Mutating a nanobody against a Bacteroidota protein

The target was a mannosyl-glycoprotein endo-beta-N-acetylglucosamidase-like domain-containing protein from Bacteroidota.

Target sequence: MKKIVFALLLLVFNQSVQSQQSNKPKLQAMYDAIKAAGILHPDFVMAQCIQETGWLSCKKCCLRYHNLFGFYIKGNKCKKFESDEECIAYYKTWQDKRYTKWRKKHPKADYYHFLKSVGYATGDKYTAELKPKVAWVRKNLKL

Starting nanobody, numbered sequentially along the chain: DVQLQASGGGSVQAGGSLRLSCVASQNISRFALLGWYRQVPGSQRERVALIFVTTPKYAGSVEGRFTISRDNAKNSIYLQMNNLKPEDSAVYYCRAFDDEDYWGQGTQVTVSS

The predicted pose of the binder on its target:
Amino acid sequence: MKKIVFALLLLVFNQSVQSQQSNKPKLQAMYDAIKAAGILHPDFVMAQCIQETGWLSCKKCCLRYHNLFGFYIKGNKCKKFESDEECIAYYKTWQDKRYTKWRKKHPKADYYHFLKSVGYATGDKYTAELKPKVAWVRKNLKL
Amino acid sequence: DVQLQASGGGSVQAGGSLRLSCVASQNISRFALLGWYRQVPGSQRERVALIFVTTPKYAGSVEGRFTISRDNAKNSIYLQMNNLKPEDSAVYYCRAFDDEDYWGQGTQVTVSS
Repeated sequence: MKKIVFALLLLVFNQSVQSQQSNKPKLQAMYDAIKAAGILHPDFVMAQCIQETGWLSCKKCCLRYHNLFGFYIKGNKCKKFESDEECIAYYKTWQDKRYTKWRKKHPKADYYHFLKSVGYATGDKYTAELKPKVAWVRKNLKL
Repeated sequence: DVQLQASGGGSVQAGGSLRLSCVASQNISRFALLGWYRQVPGSQRERVALIFVTTPKYAGSVEGRFTISRDNAKNSIYLQMNNLKPEDSAVYYCRAFDDEDYWGQGTQVTVSS
């Protein structure tokens, strides 16, 4: 049985408003790829990507392994992917296996509550930082 | 839980064509990522082509010569290989990926010049 540990946000990357604007074409392309994969709640999932990768700008985080969503394996190590597409496909299957049953039992809960229920948000700051990124995605990226 | 069987390899002269097929034991529509890889003895397996959902991507050395496709109704993945070169000689492996890897057993392609 594999455990995927969502550690740590560390990270850190408190990106500035300037990074948001300079990376917007890359952010849009990533959002489009998440949507194309059929991932549910793509605005929340894009916000997770922004959180975990510092607006796709982090130099020393899991992004160097195409790890867009902070998947960690045993020993607090980044899961490595060969490409962004591989990581997105992995997330799609992860979501399909875990979210489908959960949302039937929690029809009024949002995706943020799902992420907490599976231990994705282990730090107090993670959730406080995710909400404004969801709002940013909704305002700034095209559906 | 998915078994992949690759076929269609063989020997061909440079400039020739081959079509590789890979048949899955289960419905491939669930896979966002399908691909073809190749390996020469003593080297690492390398990516040749992938399909992400409906979008193909290719290694630079094969772009314009190879075409990857999927047929969900036949549970099959294909690689059409045109204008083959001796450097394309390898064992070719199909891949399906969701959160686990599924690999075919390989099919040999030999291009003589």

All structures and binding outcomes described here were computed, and none was measured.

Trial 1 made L33A/F52M in the binder. L33 in CDR1 had rested against target E85 and E86, and F52 in CDR2 against target A33, E85 and I88. The variant was a far poorer predicted binder and could not be placed reliably on the target. Shortening the leucine and removing the ring probably cost packing against these helical residues.

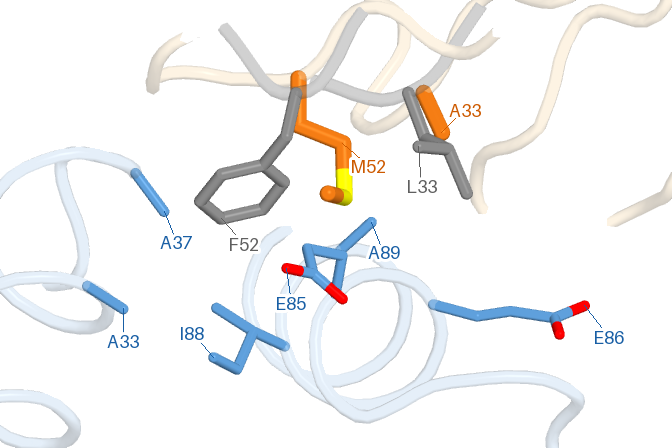
L33A/F52M overlaid on the earlier pose, with old side chains gray, new ones orange, and target residues, including A33, E85, E86 and I88, blue. The close-ups each come from a single predicted structure, whose polar contacts are dashed; the discussion ignores those that don't recur across predictions.

Trial 2 changed the same two packing residues with L33D/F52H. This too gave a much poorer predicted binder, with no dependable pose. An aspartate beside target E85 and E86 would likely be repelled, and histidine offers less nonpolar surface than phenylalanine.

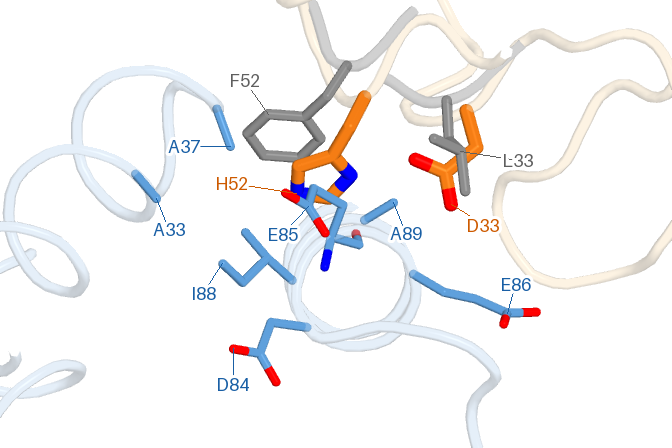
L33D/F52H overlaid on the earlier pose near target A33, E85, E86 and I88.

Trial 3 introduced F97Y/D98T in CDR3. F97 had touched target E86, A89 and Y90, while D98 had touched target T93 and shared a backbone hydrogen bond with target Y90. The result was a better predicted binder and became the working design. Of those target contacts, Y97 kept only E86 and T98 only T93. Elsewhere, binder A32 reached target A37, binder V53 reached target A36, and binder D99 gained a backbone hydrogen bond to target T93, although binder Y37 lost target E82. A small shift in fit may have helped, but neither mutation could be credited alone.

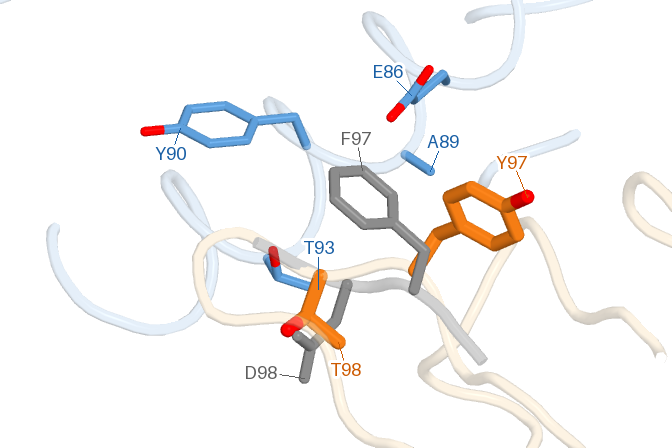
F97Y/D98T beside target E86, A89, Y90 and T93.

Trial 4 combined F52H/T98M/D99N. F52 had its usual partners, T98 lay against target T93, and D99 contacted target Y90 and T93 and formed a salt bridge with target K97. The variant was a far poorer predicted binder, and its position was uncertain. Losing the phenyl ring or the charge facing K97 could each have contributed.

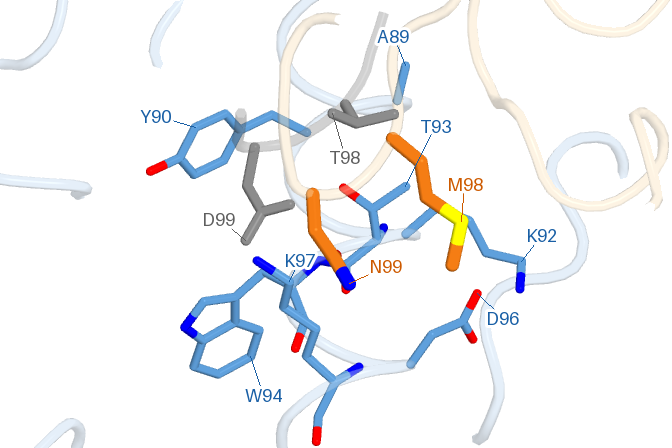
T98M/D99N overlaid on the earlier pose near target Y90, T93 and K97.

Trial 5 tested A32L/Y97F. A32 in CDR1 had touched target A37 and A89, and Y97 target E86. Predicted binding stayed about the same, so neither mutation was kept. The longer L32 also reached target K92, and F97 recovered target A89 and Y90. Binder Y37 and R95 engaged target E82, but binder D99 lost its hydrogen bonds to target T93, and binder E100 its salt bridge to target K97. The gains and losses may have cancelled.

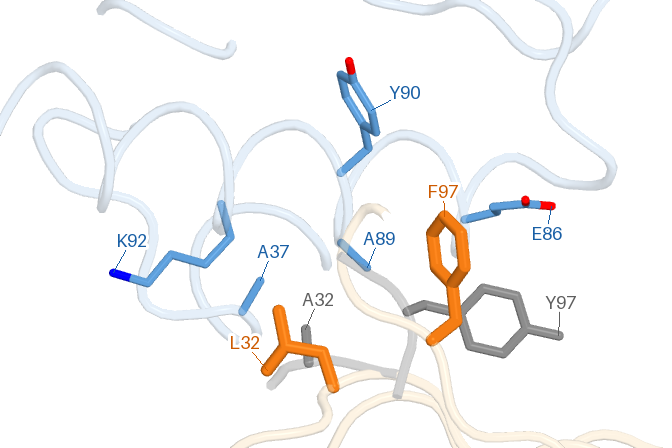
A32L/Y97F beside target A37, E86, A89, Y90 and K92.

Trial 6 made F52K/Y97E, replacing the ring against target A33, E85 and I88 and the ring against target E86. A much poorer predicted binder resulted, with no trustworthy placement. Lysine probably suited the largely nonpolar site badly despite the nearby E85, and glutamate would have faced a like charge at E86.

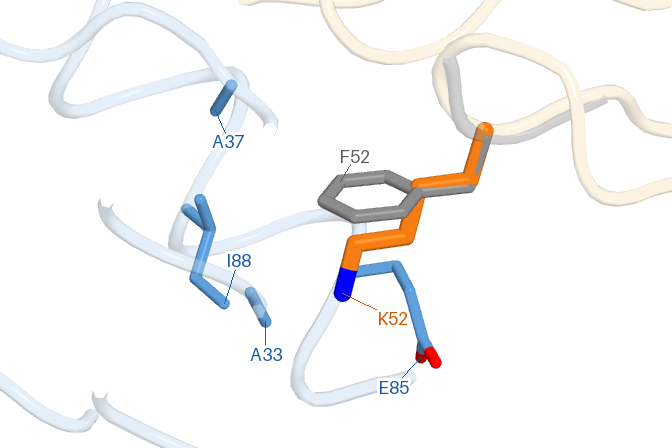
F52K overlaid on the earlier pose near target A33, A37, E85 and I88.

Trial 7 paired R30Q/F52V. R30 in CDR1 had only grazed target K92, T93 and D96, whereas F52 sat against target A33, E85 and I88. This was a far poorer predicted binder, and its contacts could not be assigned. Given how little R30 touched, the likelier cause was that valine was too short to replace the ring.

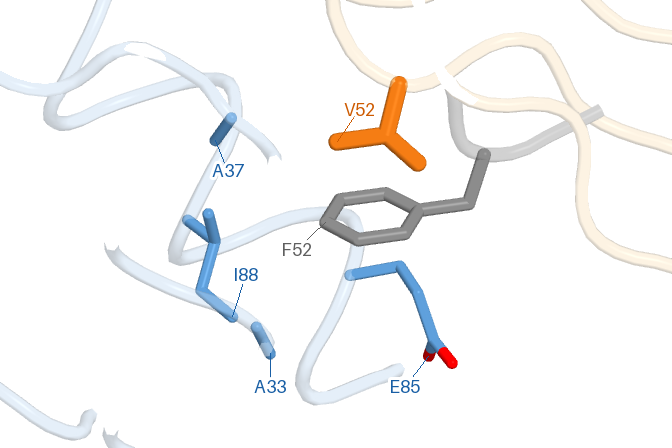
F52V near target A33, A37, E85 and I88.

Trial 8 introduced F52Y/V53P/Y97H. Next to F52 in CDR2, V53 had touched target A36, and Y97 had touched target E86. The variant was a much poorer predicted binder, without a settled pose. The added hydroxyl, proline's restriction of the backbone and the smaller ring at 97 were all plausible causes.

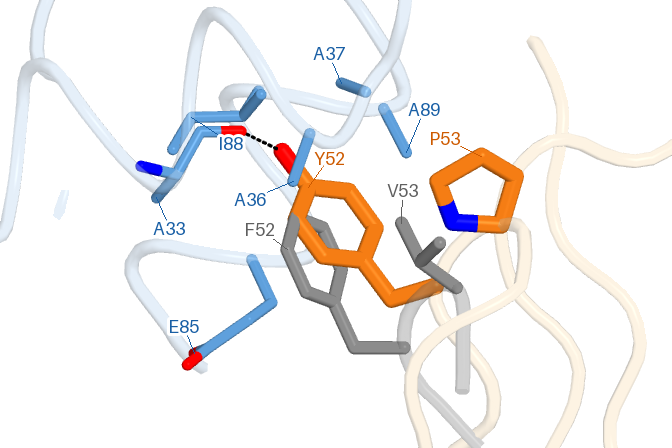
F52Y/V53P near target A33, A36, E85 and I88.

Trial 9 made A32L/L50M. A32 had lain against target A37 and A89, while L50 in CDR2 had no consistent contact. This better predicted binder became the working design. L32 added target K92, and M50 packed against target E85. As in trial 5, bonds to target E82 were gained and some to target T93 and K97 were lost. Since both trials contained A32L, the advantage here presumably came from M50, from keeping Y97, or from both.

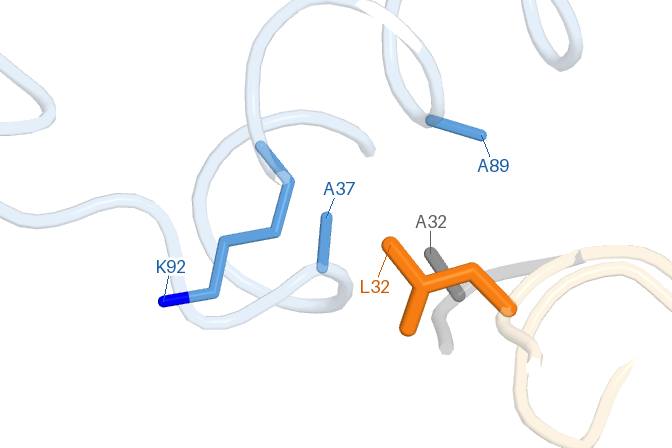
A32L beside target A37, A89 and K92.

Trial 10 tested L33I/V53G. L33 had packed against target E85 and E86, and V53 now only brushed target A36 and A37. The outcome was a far poorer predicted binder. I33 kept both glutamates and added target A89, G53 made no lasting contact, and binder R47 and R95 lost their salt bridges to target E82. Isoleucine's different branching or glycine's flexibility may have shifted the binder enough to break those pairs.

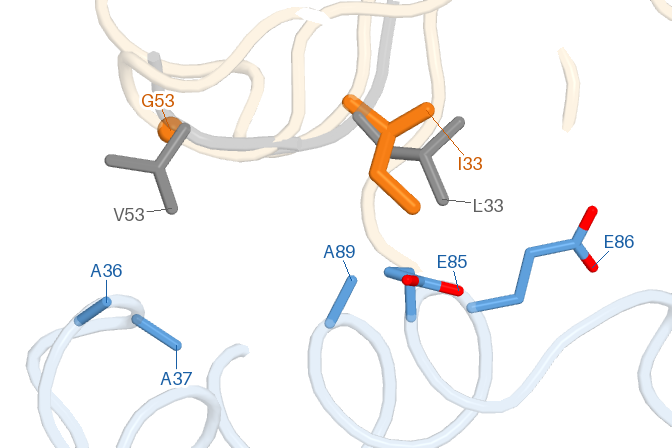
L33I/V53G beside target A36, A37, E85, E86 and A89.

Trial 11 combined F52Y/K57H. F52 had contacted target A33, E85 and I88, and K57 in CDR2 had formed a salt bridge with E85. The pair produced a much poorer predicted binder. Y52 hydrogen bonded to the backbone of target A33 but lost I88, H57 scarcely reached E85, and binder R47 lost its salt bridge to target E82. The new hydrogen bond apparently could not repay the lost packing and charge pairing.

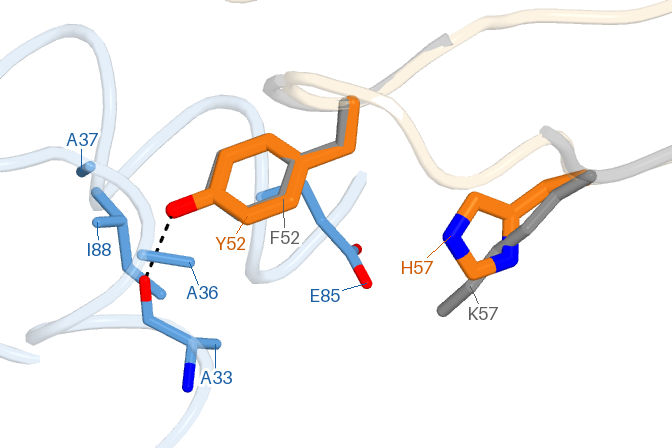
F52Y/K57H beside target A33, E85 and I88.

Trial 12 made F52I/Y97N. F52 had the same partners, and Y97 by now touched target A89 as well as E86. The variant was a far poorer predicted binder with no reliable pose. Both mutations removed broad aromatic faces, which the smaller side chains probably could not replace.

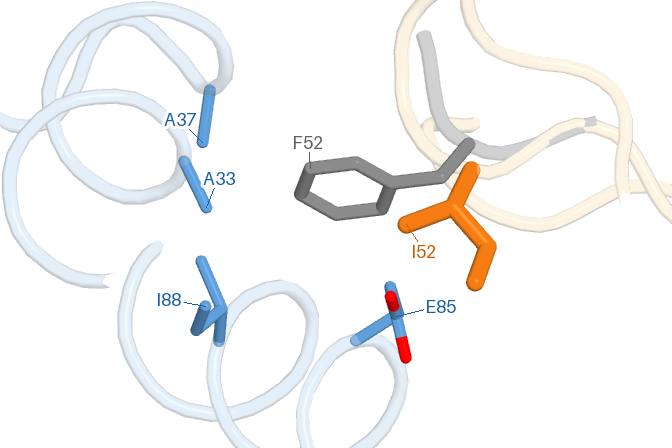
F52I overlaid on the earlier pose near target A33, A37, E85 and I88.

Trial 13 introduced Y97E/D99N. Y97 had rested on target E86 and A89, and D99 had touched target Y90 and T93 while pairing with target K97. This was a much poorer predicted binder, and its placement was unresolved. The net charge was unchanged, but an acid had moved from beside a target lysine to beside a target glutamate, likely trading attraction for repulsion.

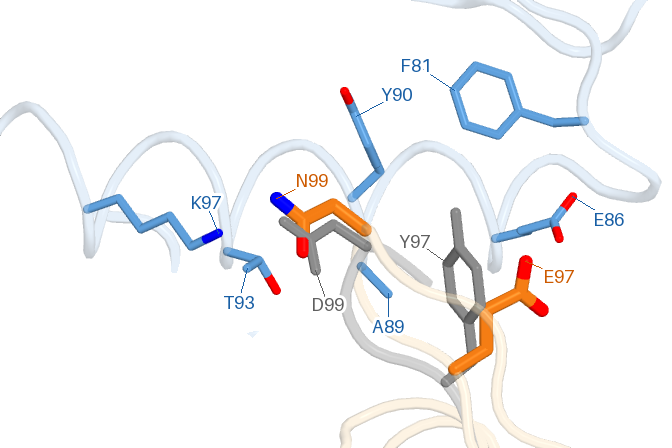
Y97E/D99N near target E86, A89, Y90, T93 and K97.

Trial 14 tested F52T/R95Y/Y97D. Along with the two packing rings, it replaced R95 in CDR3, which had formed salt bridges with target E82 and E86. A far poorer predicted binder emerged, with no clear pose. Removing both rings and a positive charge while adding an acid probably clashed with the needs of this acidic patch.

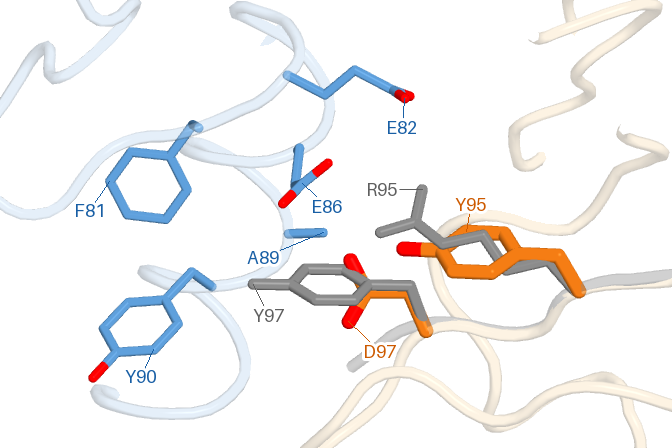
R95Y/Y97D overlaid on the earlier pose near target E82, E86, A89 and Y90.

Trial 15 made S29A/M50S/D101S. S29 in CDR1 and D101 in CDR3 had no persistent contacts, while M50 lay against target E85. The variant was a better predicted binder and became the working design. None of the new residues held a steady contact, so the contacts did not explain the gain. D101 had been near target E86 in the starting design, so removing its charge may have eased repulsion. The M50 contact was evidently dispensable in this combination.

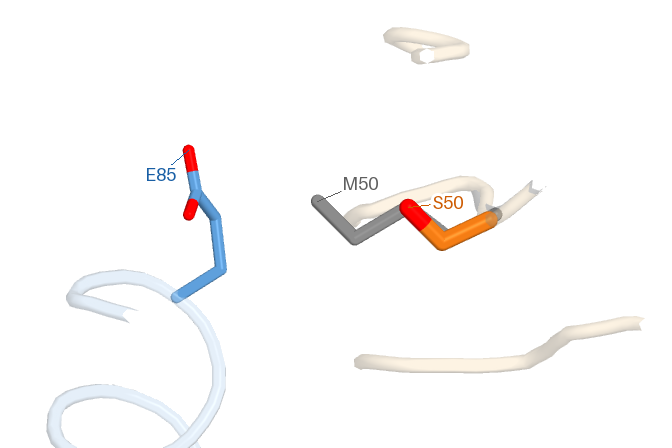
M50S beside target E85.

The best design overall came from trial 15 and carried S29A/A32L/L50S/F97Y/D98T/D101S. It was a far better predicted binder than the start, with a confidently modelled interface.

Final sequence: DVQLQASGGGSVQAGGSLRLSCVASQNIARFLLLGWYRQVPGSQRERVASIFVTTPKYAGSVEGRFTISRDNAKNSIYLQMNNLKPEDSAVYYCRAYTDESYWGQGTQVTVSS

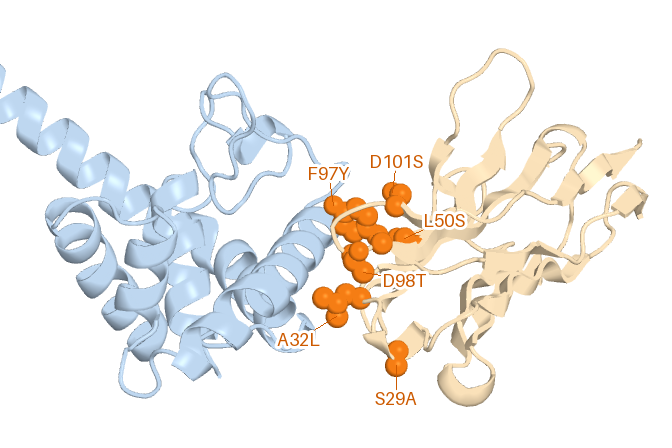
The final complex, with the target pale blue, the binder pale orange and side chains that differ from the start as orange spheres.

The predictions favored a binder that laid nonpolar side chains on the target's helices: L33 against target E85 and E86, F52 against target A33, E85 and I88, and tyrosine or phenylalanine at 97 against target E86 and A89. Leucine at binder position 32 extended this packing to target K92. Around that core they favored complementary charges, with binder R47 and R95 at target E82, R95 also at target E86, binder K57 at target E85, and binder D99 at target K97. Framework Y37 added a hydrogen bond to target E82, and small neutral residues served at binder positions 50, 98 and 101.

The predictions disfavored every variant that replaced binder L33 or F52, even conservatively, or that put histidine, asparagine or an acid at 97, although none of these mutations was tested alone. They argued for keeping the shape of the core and the charges at 57, 95 and 99, and for avoiding acidic side chains opposite the target's glutamates.